The surface we are looking at has a helix bearing aromatic, aliphatic and basic side chains, a short, largely hydrophobic strand beside it, and a stretch of loop and strand near the C-terminus. It belongs to our target, a DUF4912 domain-containing protein from Paenibacillus, and it is covered by a 75-residue minibinder with four strands and a helix. Nobody measured binding here; all the structures and outcomes are computed predictions.

Here is the target: MRSIPTSGFELPDRYEKDLLHLMVRDAHTLFVYWEVGNRKRWLCSQHFECDWGVLPKVLRVYDVTGVYFNGNNAHRHFDIETTPEADRWYIHGVSADTVWTVDFGVYTIRRQFVPLLRSGAVHTPRDSAAPWGAPLQPTVPEAQEPGKTPARIRPYDFENFSAYHSWMK

And here is the starting binder: GYVEEVTRFDYDTGTRYTLRLDEDGNYELEIRYADGSSETYFYATQADDDDEDIDPQTLTEDLELLLIMLKIKDQ

Co-folded model of the target and the binder:
């Protein structure tokens, strides 16, 4: 289904370094695929003074039905701790007819969740007695996003920052 | 010396965060508080992956991630 995942022609060596794609498999199952770029891994490792492989990897699954998700206003969420090497996961047991968004992140040693990547939103269909297990074409998210670039995670407390940079004498 | 920098200002606390990229690819994070005091943190580059793109967008993304991690760690 996807003809062109990206449109740029000046591609770097590792073009898809940070991505999290969320898809609907059926009314009660989601599928997620992600890649964490070397820079996020390095920065996490440096900041927490801990090898990337040692930090627990987590998917936080949010019910965002009827809201513009800002990272803190989901109706509910649950966490799934993945294996450290996982880059894809089937999320079972989700509600039908619900809008979902997923964060990938890590737990700190104090078990606090650090979101690193955020997916777009997807809508599970209404419940059916015979769910289709492996759609050949992903369910298209409603008209909210193009599906190419995951939403950027931003600190809530800093969203009013005046951003200024580049060389200053 | 540093090659590039990006700044964020937290209006709630009066704190200024500046992330600087030096010539060796290391990061220096300066936190300047409202009272004028400051702290500096140093993040050594990873030798394995040699990134030469001194891209302001990348520096901004890294600062924003650092701010998230700092906020969570202090809670």
């Amino acid at each position: 289904m996807r003809s062109i995942p990206t449109s740029g022609f000046e591609l770097p060596d590792r073009y898809e370094k940070d991505l999290l794609h969320l898809m609907v498999r059926d009314a009660h199952t989601l599928f997620v695929y992600w890649e964490v770029g070397n820079r996020k891994r390095w920065l996490c490792s440096q900041h927490f003074e801990c090898d990337w492989g040692v930090l627990p990897k987590v998917l936080r699954v949010y019910d965002v039905t009827g809201v513009y998700f800002n990272g803190n206003n989901a109706h509910r969420h649950f966490d799934i701790e993945t294996t450290p090497e996982a880059d894809r996961w089937y999320i079972h047991g989700v509600s039908a007819d619900t809008v979902w968004t997923v964060d990938f992140g890590v737990y700190t040693i104090r078990r606090q969740f650090v979101p690193l990547l955020r997916s777009g939103a997807v809508h599970t269909p209404r419940d059916s007695a015979a769910p289709w297990g492996a759609p050949l074409q992903p369910t298209v998210p409603e008209a909210q996003e193009p599906g190419k670039t995951p939403a950027r995670i931003r600190p809530y407390d800093f969203e009013n920052f005046s951003a200024y940079h580049s060389w200053m004498k | 010396g540093y090659v590039e920098e990006v700044t964020r200002f937290d209006y709630d606390t009066g704190t200024r965060y500046t992330l600087r990229l030096d010539e060796d690819g290391n990061y220096e994070l300066e936190i300047r508080y409202a009272d004028g005091s400051s702290e500096t943190y140093f993040y050594a580059t990873q030798a394995d992956d040699d990134d030469e793109d001194i891209d302001p967008q990348t520096l901004t993304e890294d600062l924003e991630l650092l701010l998230i991690m700092l906020k969570i760690k202090d809670q």

Each variant is made from the baseline, the best design so far, and compared with it.

We begin with V6M, in the binder's first strand, which is predicted to be advantageous. The valine rests against target H165, whereas the methionine has no steady partner, and binder L66 also loses touch with target L43. These contacts don't explain the gain, but V6M enters the baseline.

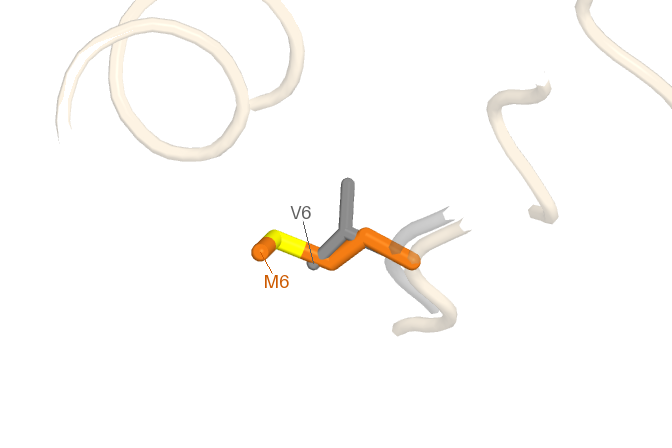
V6M, with the old side chain gray and the new one orange; target residues, blue in other close-ups, are too distant to appear. Dashes in these pictures mark polar contacts in a single prediction; the discussion ignores those that don't recur across predictions.

Pairing I54Q in a loop with D62Q in the helix is predicted to be severely damaging. Both original residues lie against target R39, and D62 also forms a salt bridge with it and touches target L43. The variant cannot be placed reliably on the target. Losing the charge pair is a plausible cause, though we cannot separate the two changes, and neither is kept.

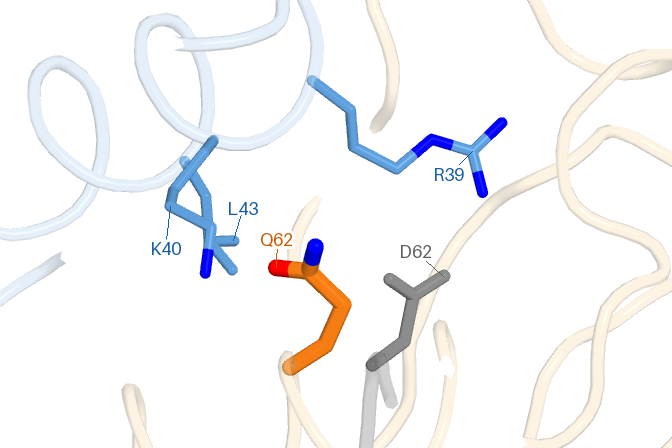
D62Q beside target R39, K40 and L43.

D74E, near the end of the helix, is predicted to be tolerated. Neither acid has a lasting contact with the target, so the extra methylene probably matters little. The baseline keeps D74.

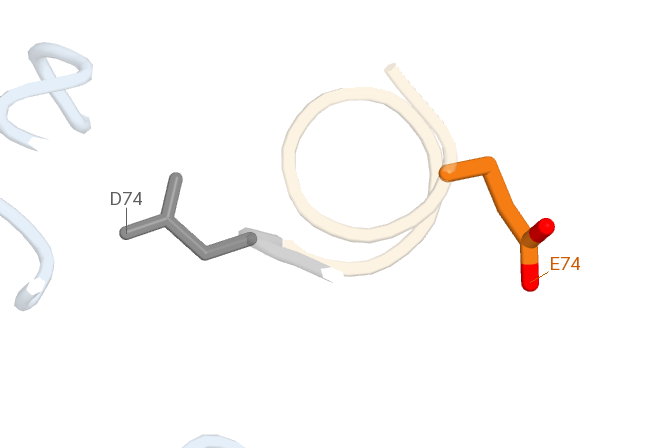
D74E, with no target residue near enough to draw.

Back in the first strand, R8L comes out neutral in the prediction. The arginine only grazes target Y164, while the leucine settles against target F161 and A163. That looks like a sensible hydrophobic match, yet it brings no net gain, and R8 stays.

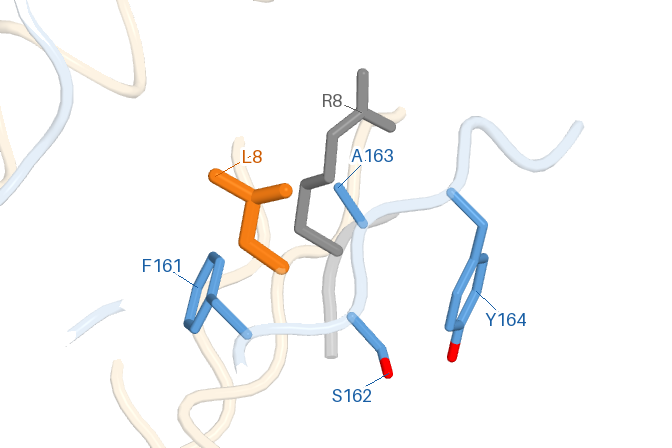
R8L with target F161, S162, A163 and Y164.

Two loop changes together, A44H and I54W, are predicted to be damaging. The histidine keeps the alanine's hydrogen bonds to target W42 and Q46, which run through the backbone. The tryptophan, despite its size, loses the isoleucine's contact with target R39. Either change could be responsible, and we carry neither forward.

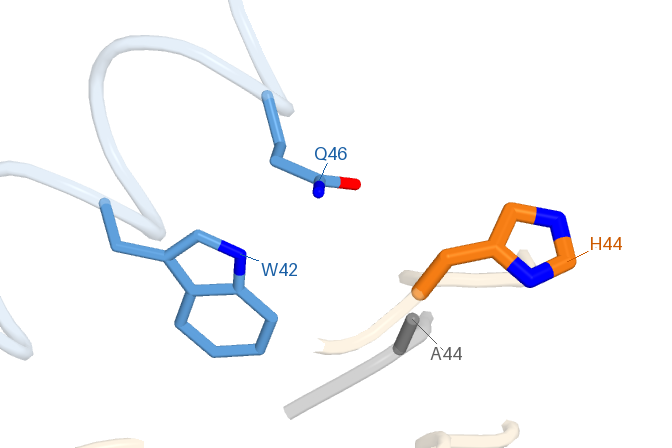
A44H next to target W42 and Q46.

For D10K, in the first strand, the prediction is that it is tolerated. The aspartate has no steady partner in this baseline; the lysine forms a salt bridge with target E159 and leans on target Y164. Meanwhile, binder Y43 loses target Q46 and binder I68 loses target P155, which may offset the gain. The baseline is unchanged.

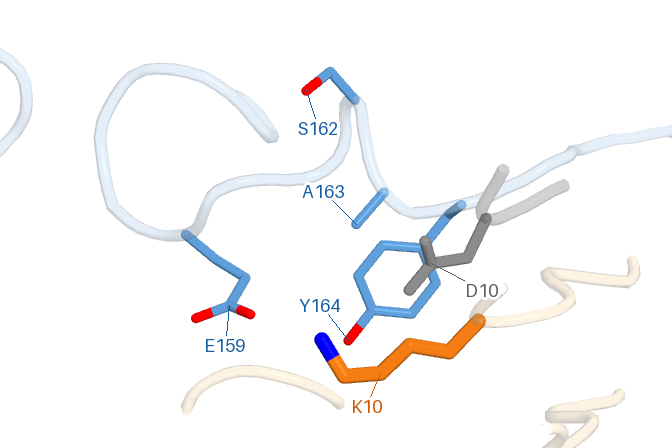
D10K among target E159, S162, A163 and Y164.

The binder's loop change Q46S is predicted to make no real difference. Glutamine and serine both just brush target W42, suggesting that little depends on the length of this polar side chain. We stay with glutamine.

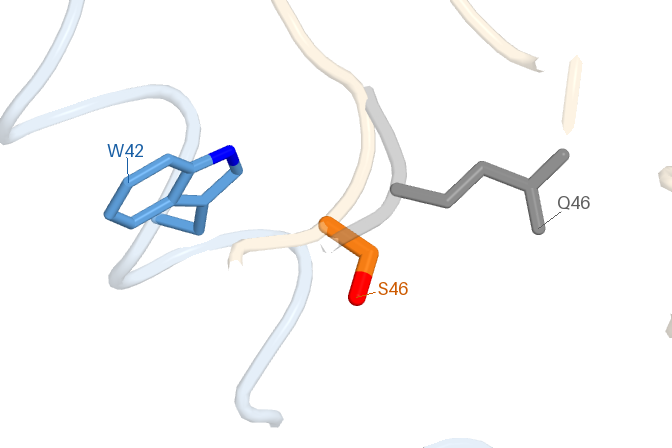
Q46S alongside target W42.

Now take K73Q, toward the end of the helix, which is predicted to be advantageous. The lysine lies against target H47 and hydrogen-bonds to its backbone. The glutamine also hydrogen-bonds to H47, and it reaches target F48. Elsewhere, binder Y27 and Y43 meet target W42 and binder L66 regains target L43, although binder M69 gives up some contact. A neutral amide may suit this aromatic patch better than a positive charge. K73Q joins V6M in the baseline.

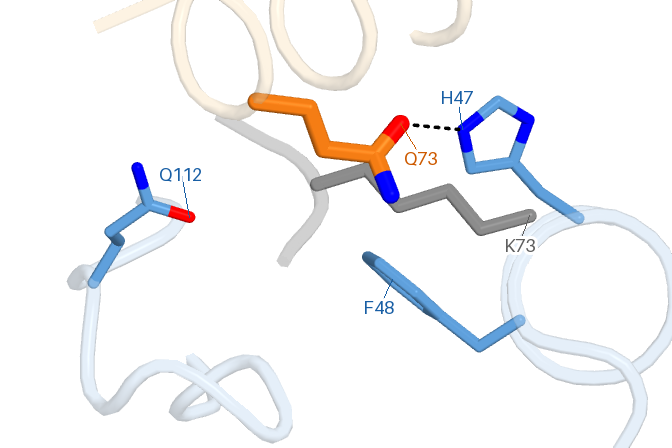
K73Q with target H47, F48 and Q112.

One residue earlier, I72A is predicted to be tolerated. The isoleucine sits against target Q112 and V114; the alanine loses that packing but retains the backbone hydrogen bond to Q112. Bulk seems dispensable here, but with nothing gained, the baseline keeps isoleucine.

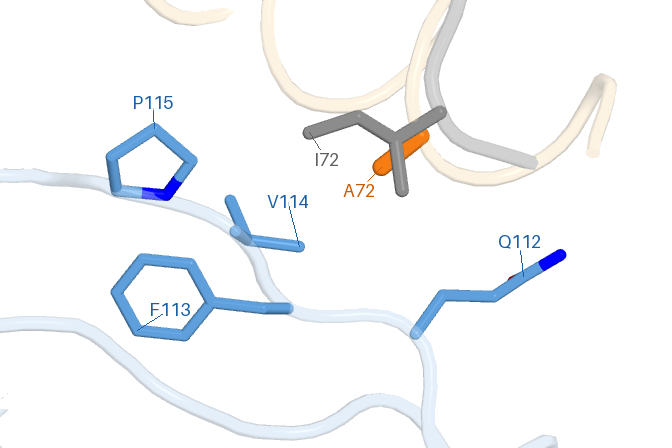
I72A facing target Q112, F113, V114 and P115.

The prediction for E61L, also in the helix, is strongly damaging. In this baseline the glutamate only skims target R152, although the two form a salt bridge in the starting design. With leucine, no dependable binding arrangement emerges. The negative charge may matter more than that light contact suggests, and E61 stays.

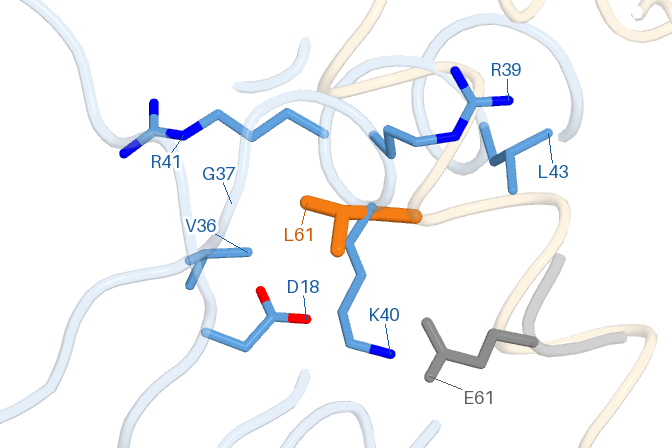
E61L overlaid on the earlier design's pose, with target residues including R39, K40, R41 and L43.

Near the start of the helix, Q57R is predicted to be damaging. The glutamine lightly touches target R152, and the arginine finds no stable partner. Binder E61 recovers its salt bridge to R152, but binder Y43 and L66 lose target W42 and L43, respectively. Repulsion between the arginines is one possible reading. The change is dropped.

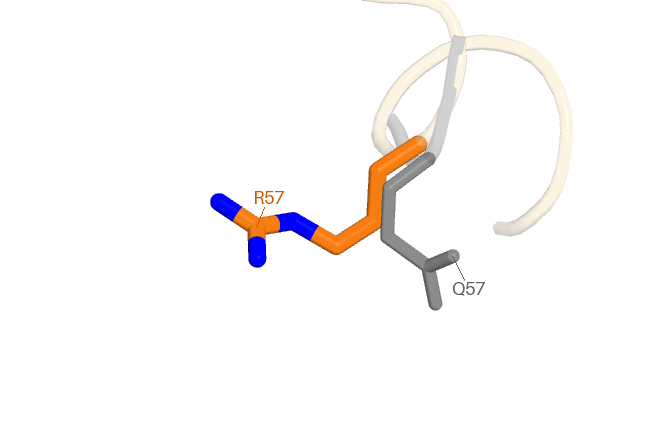
Q57R, with no target residue within drawing distance.

Combining D10Q in the first strand with T45D in a loop is predicted to be tolerated. Position 10 loses the contact it has in this baseline with target F158, position 45 stays at the fringe of target W42, and binder M69 regains target L43. These shifts appear to amount to little, and the baseline stands.

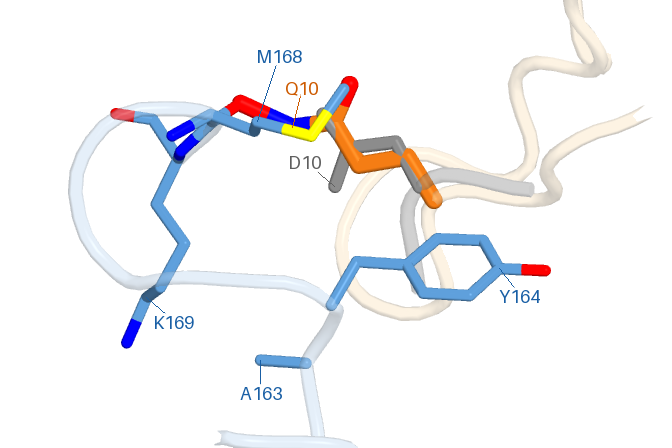
D10Q with target A163, Y164, M168 and K169.

V3A and F9R, both in the first strand, together have a neutral predicted effect. The valine's faint contact with target W167 disappears, as does the phenylalanine's with target F161, and the binder shifts on the target. Neither original side chain seems essential, but the changes are not adopted.

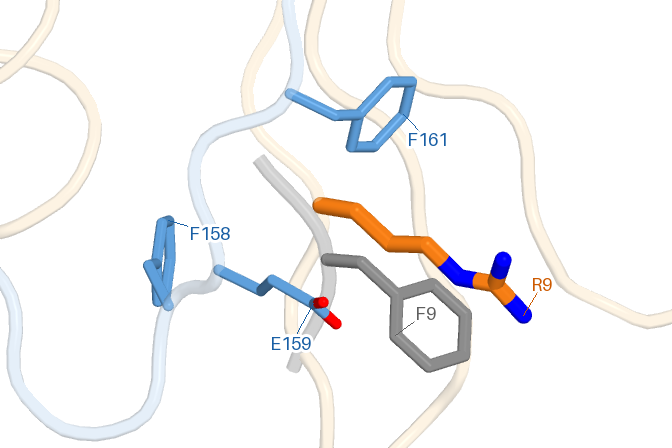
F9R near target F158, E159 and F161.

On the same strand, E4N is predicted to be tolerated. The glutamate's hydrogen bond to target S166 gives way to an asparagine contact with target K169, while binder L67 loses target F158. This strand apparently can trade partners at little cost. We retain E4.

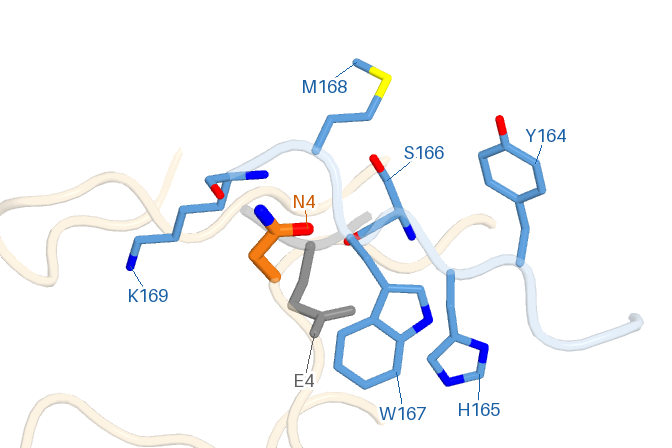
E4N along the target stretch from Y164 to K169.

Returning to the helix, we have E64Q, a change predicted to be damaging. The glutamate forms a salt bridge with target R152 and rests on target P155. The glutamine merely grazes target F158, the binder moves, and binder I68 exchanges target I153 for F158. Since the two side chains are nearly the same size, the lost charge is the likely cause. E64 remains.

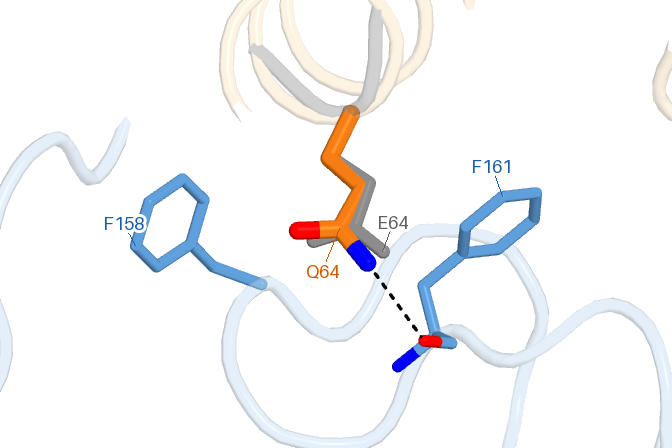
E64Q with target F158 and F161.

M69N, further along the helix, is predicted to be highly damaging. The methionine nestles against target C44, H47 and F48, and with asparagine the binder's placement becomes uncertain. A short, polar amide probably cannot fill a site suited to a long, flexible, nonpolar side chain. We keep the methionine.

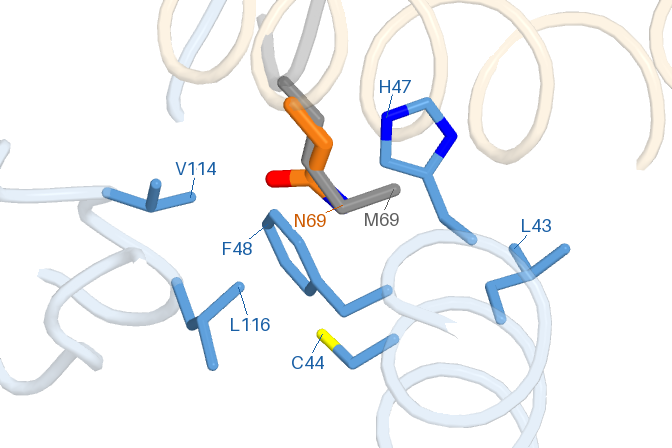
M69N overlaid on the earlier design's pose, amid target L43, C44, H47, F48, V114 and L116.

Next door, the prediction for I68A is damaging. The isoleucine covers target I153 and P155, while the alanine holds no steady contact. The binder shifts, and its E64 loses the salt bridge to target R152. Hydrophobic bulk here may help keep the helix in register, and the baseline retains I68.

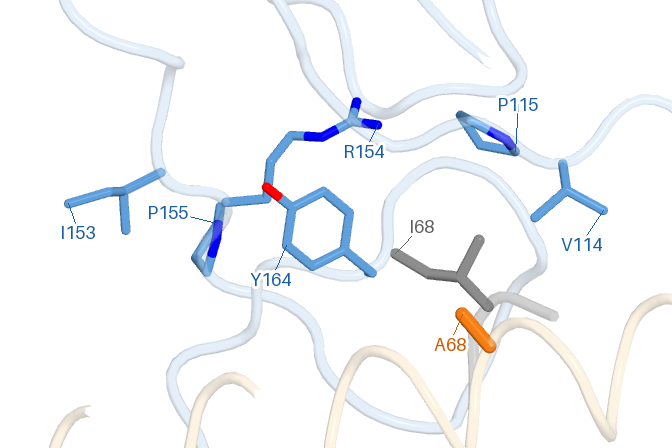
I68A with target V114, P115, I153, R154, P155 and Y164.

P56E and I72V, at opposite ends of the helix, are together predicted to be advantageous. The proline has no regular partner, whereas the glutamate meets target H165. The valine preserves the isoleucine's backbone hydrogen bond to target Q112 and its packing against Q112 and V114, and adds target F113. Either change, or both, could account for the gain, and both are carried forward.

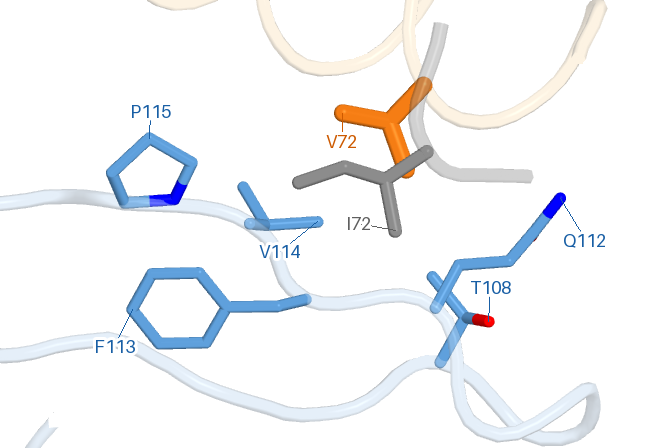
I72V beside target T108, Q112, F113, V114 and P115.

That gives us the best design overall, carrying V6M, P56E, I72V and K73Q. It is predicted to be far better than the start, and its interface is modelled with confidence.

Here is its sequence: GYVEEMTRFDYDTGTRYTLRLDEDGNYELEIRYADGSSETYFYATQADDDDEDIDEQTLTEDLELLLIMLKVQDQ

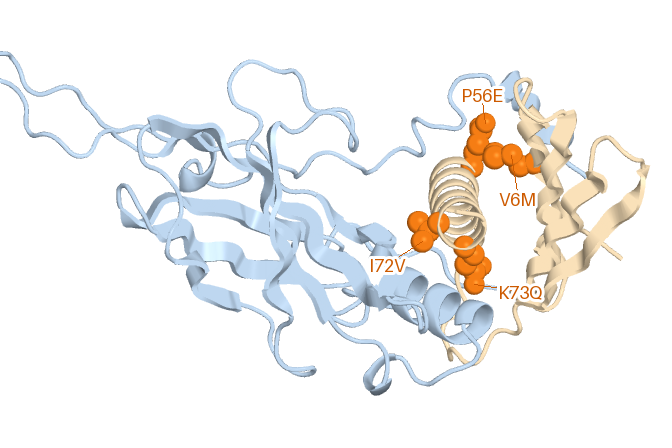
The whole final complex, with the target pale blue, the binder pale orange and the side chains that differ from the start as orange spheres.

So what does this target want from a binder? The predictions favor a helix with substantial nonpolar side chains at its center: methionine at binder position 69, against target L43, C44, H47 and F48, and isoleucine at 68, against target P115, I153 and P155. Binder L65, Y27 and Y43 also line the target's helix, although no variant tests them.

Beside that core, the predictions favor acids facing the target's arginines: binder E61 and E64 for R152, and binder D62 for R39, with the caveat that D62 is only changed together with I54. Toward the helix's end, they prefer glutamine to lysine at binder position 73. Position 72 keeps its backbone hydrogen bond with isoleucine, alanine or valine, and valine is favored in combination with glutamate at 56.

The binder's first strand ends up paired with target S162 through M168 by backbone hydrogen bonds, which may be why it accepts such varied side chains. Methionine is favored over valine at its position 6, for no clear structural reason. What the predictions advise against is neutralizing the helix's arginine-facing acids, putting arginine at 57, shrinking 68 to alanine, or placing a short polar side chain at 69.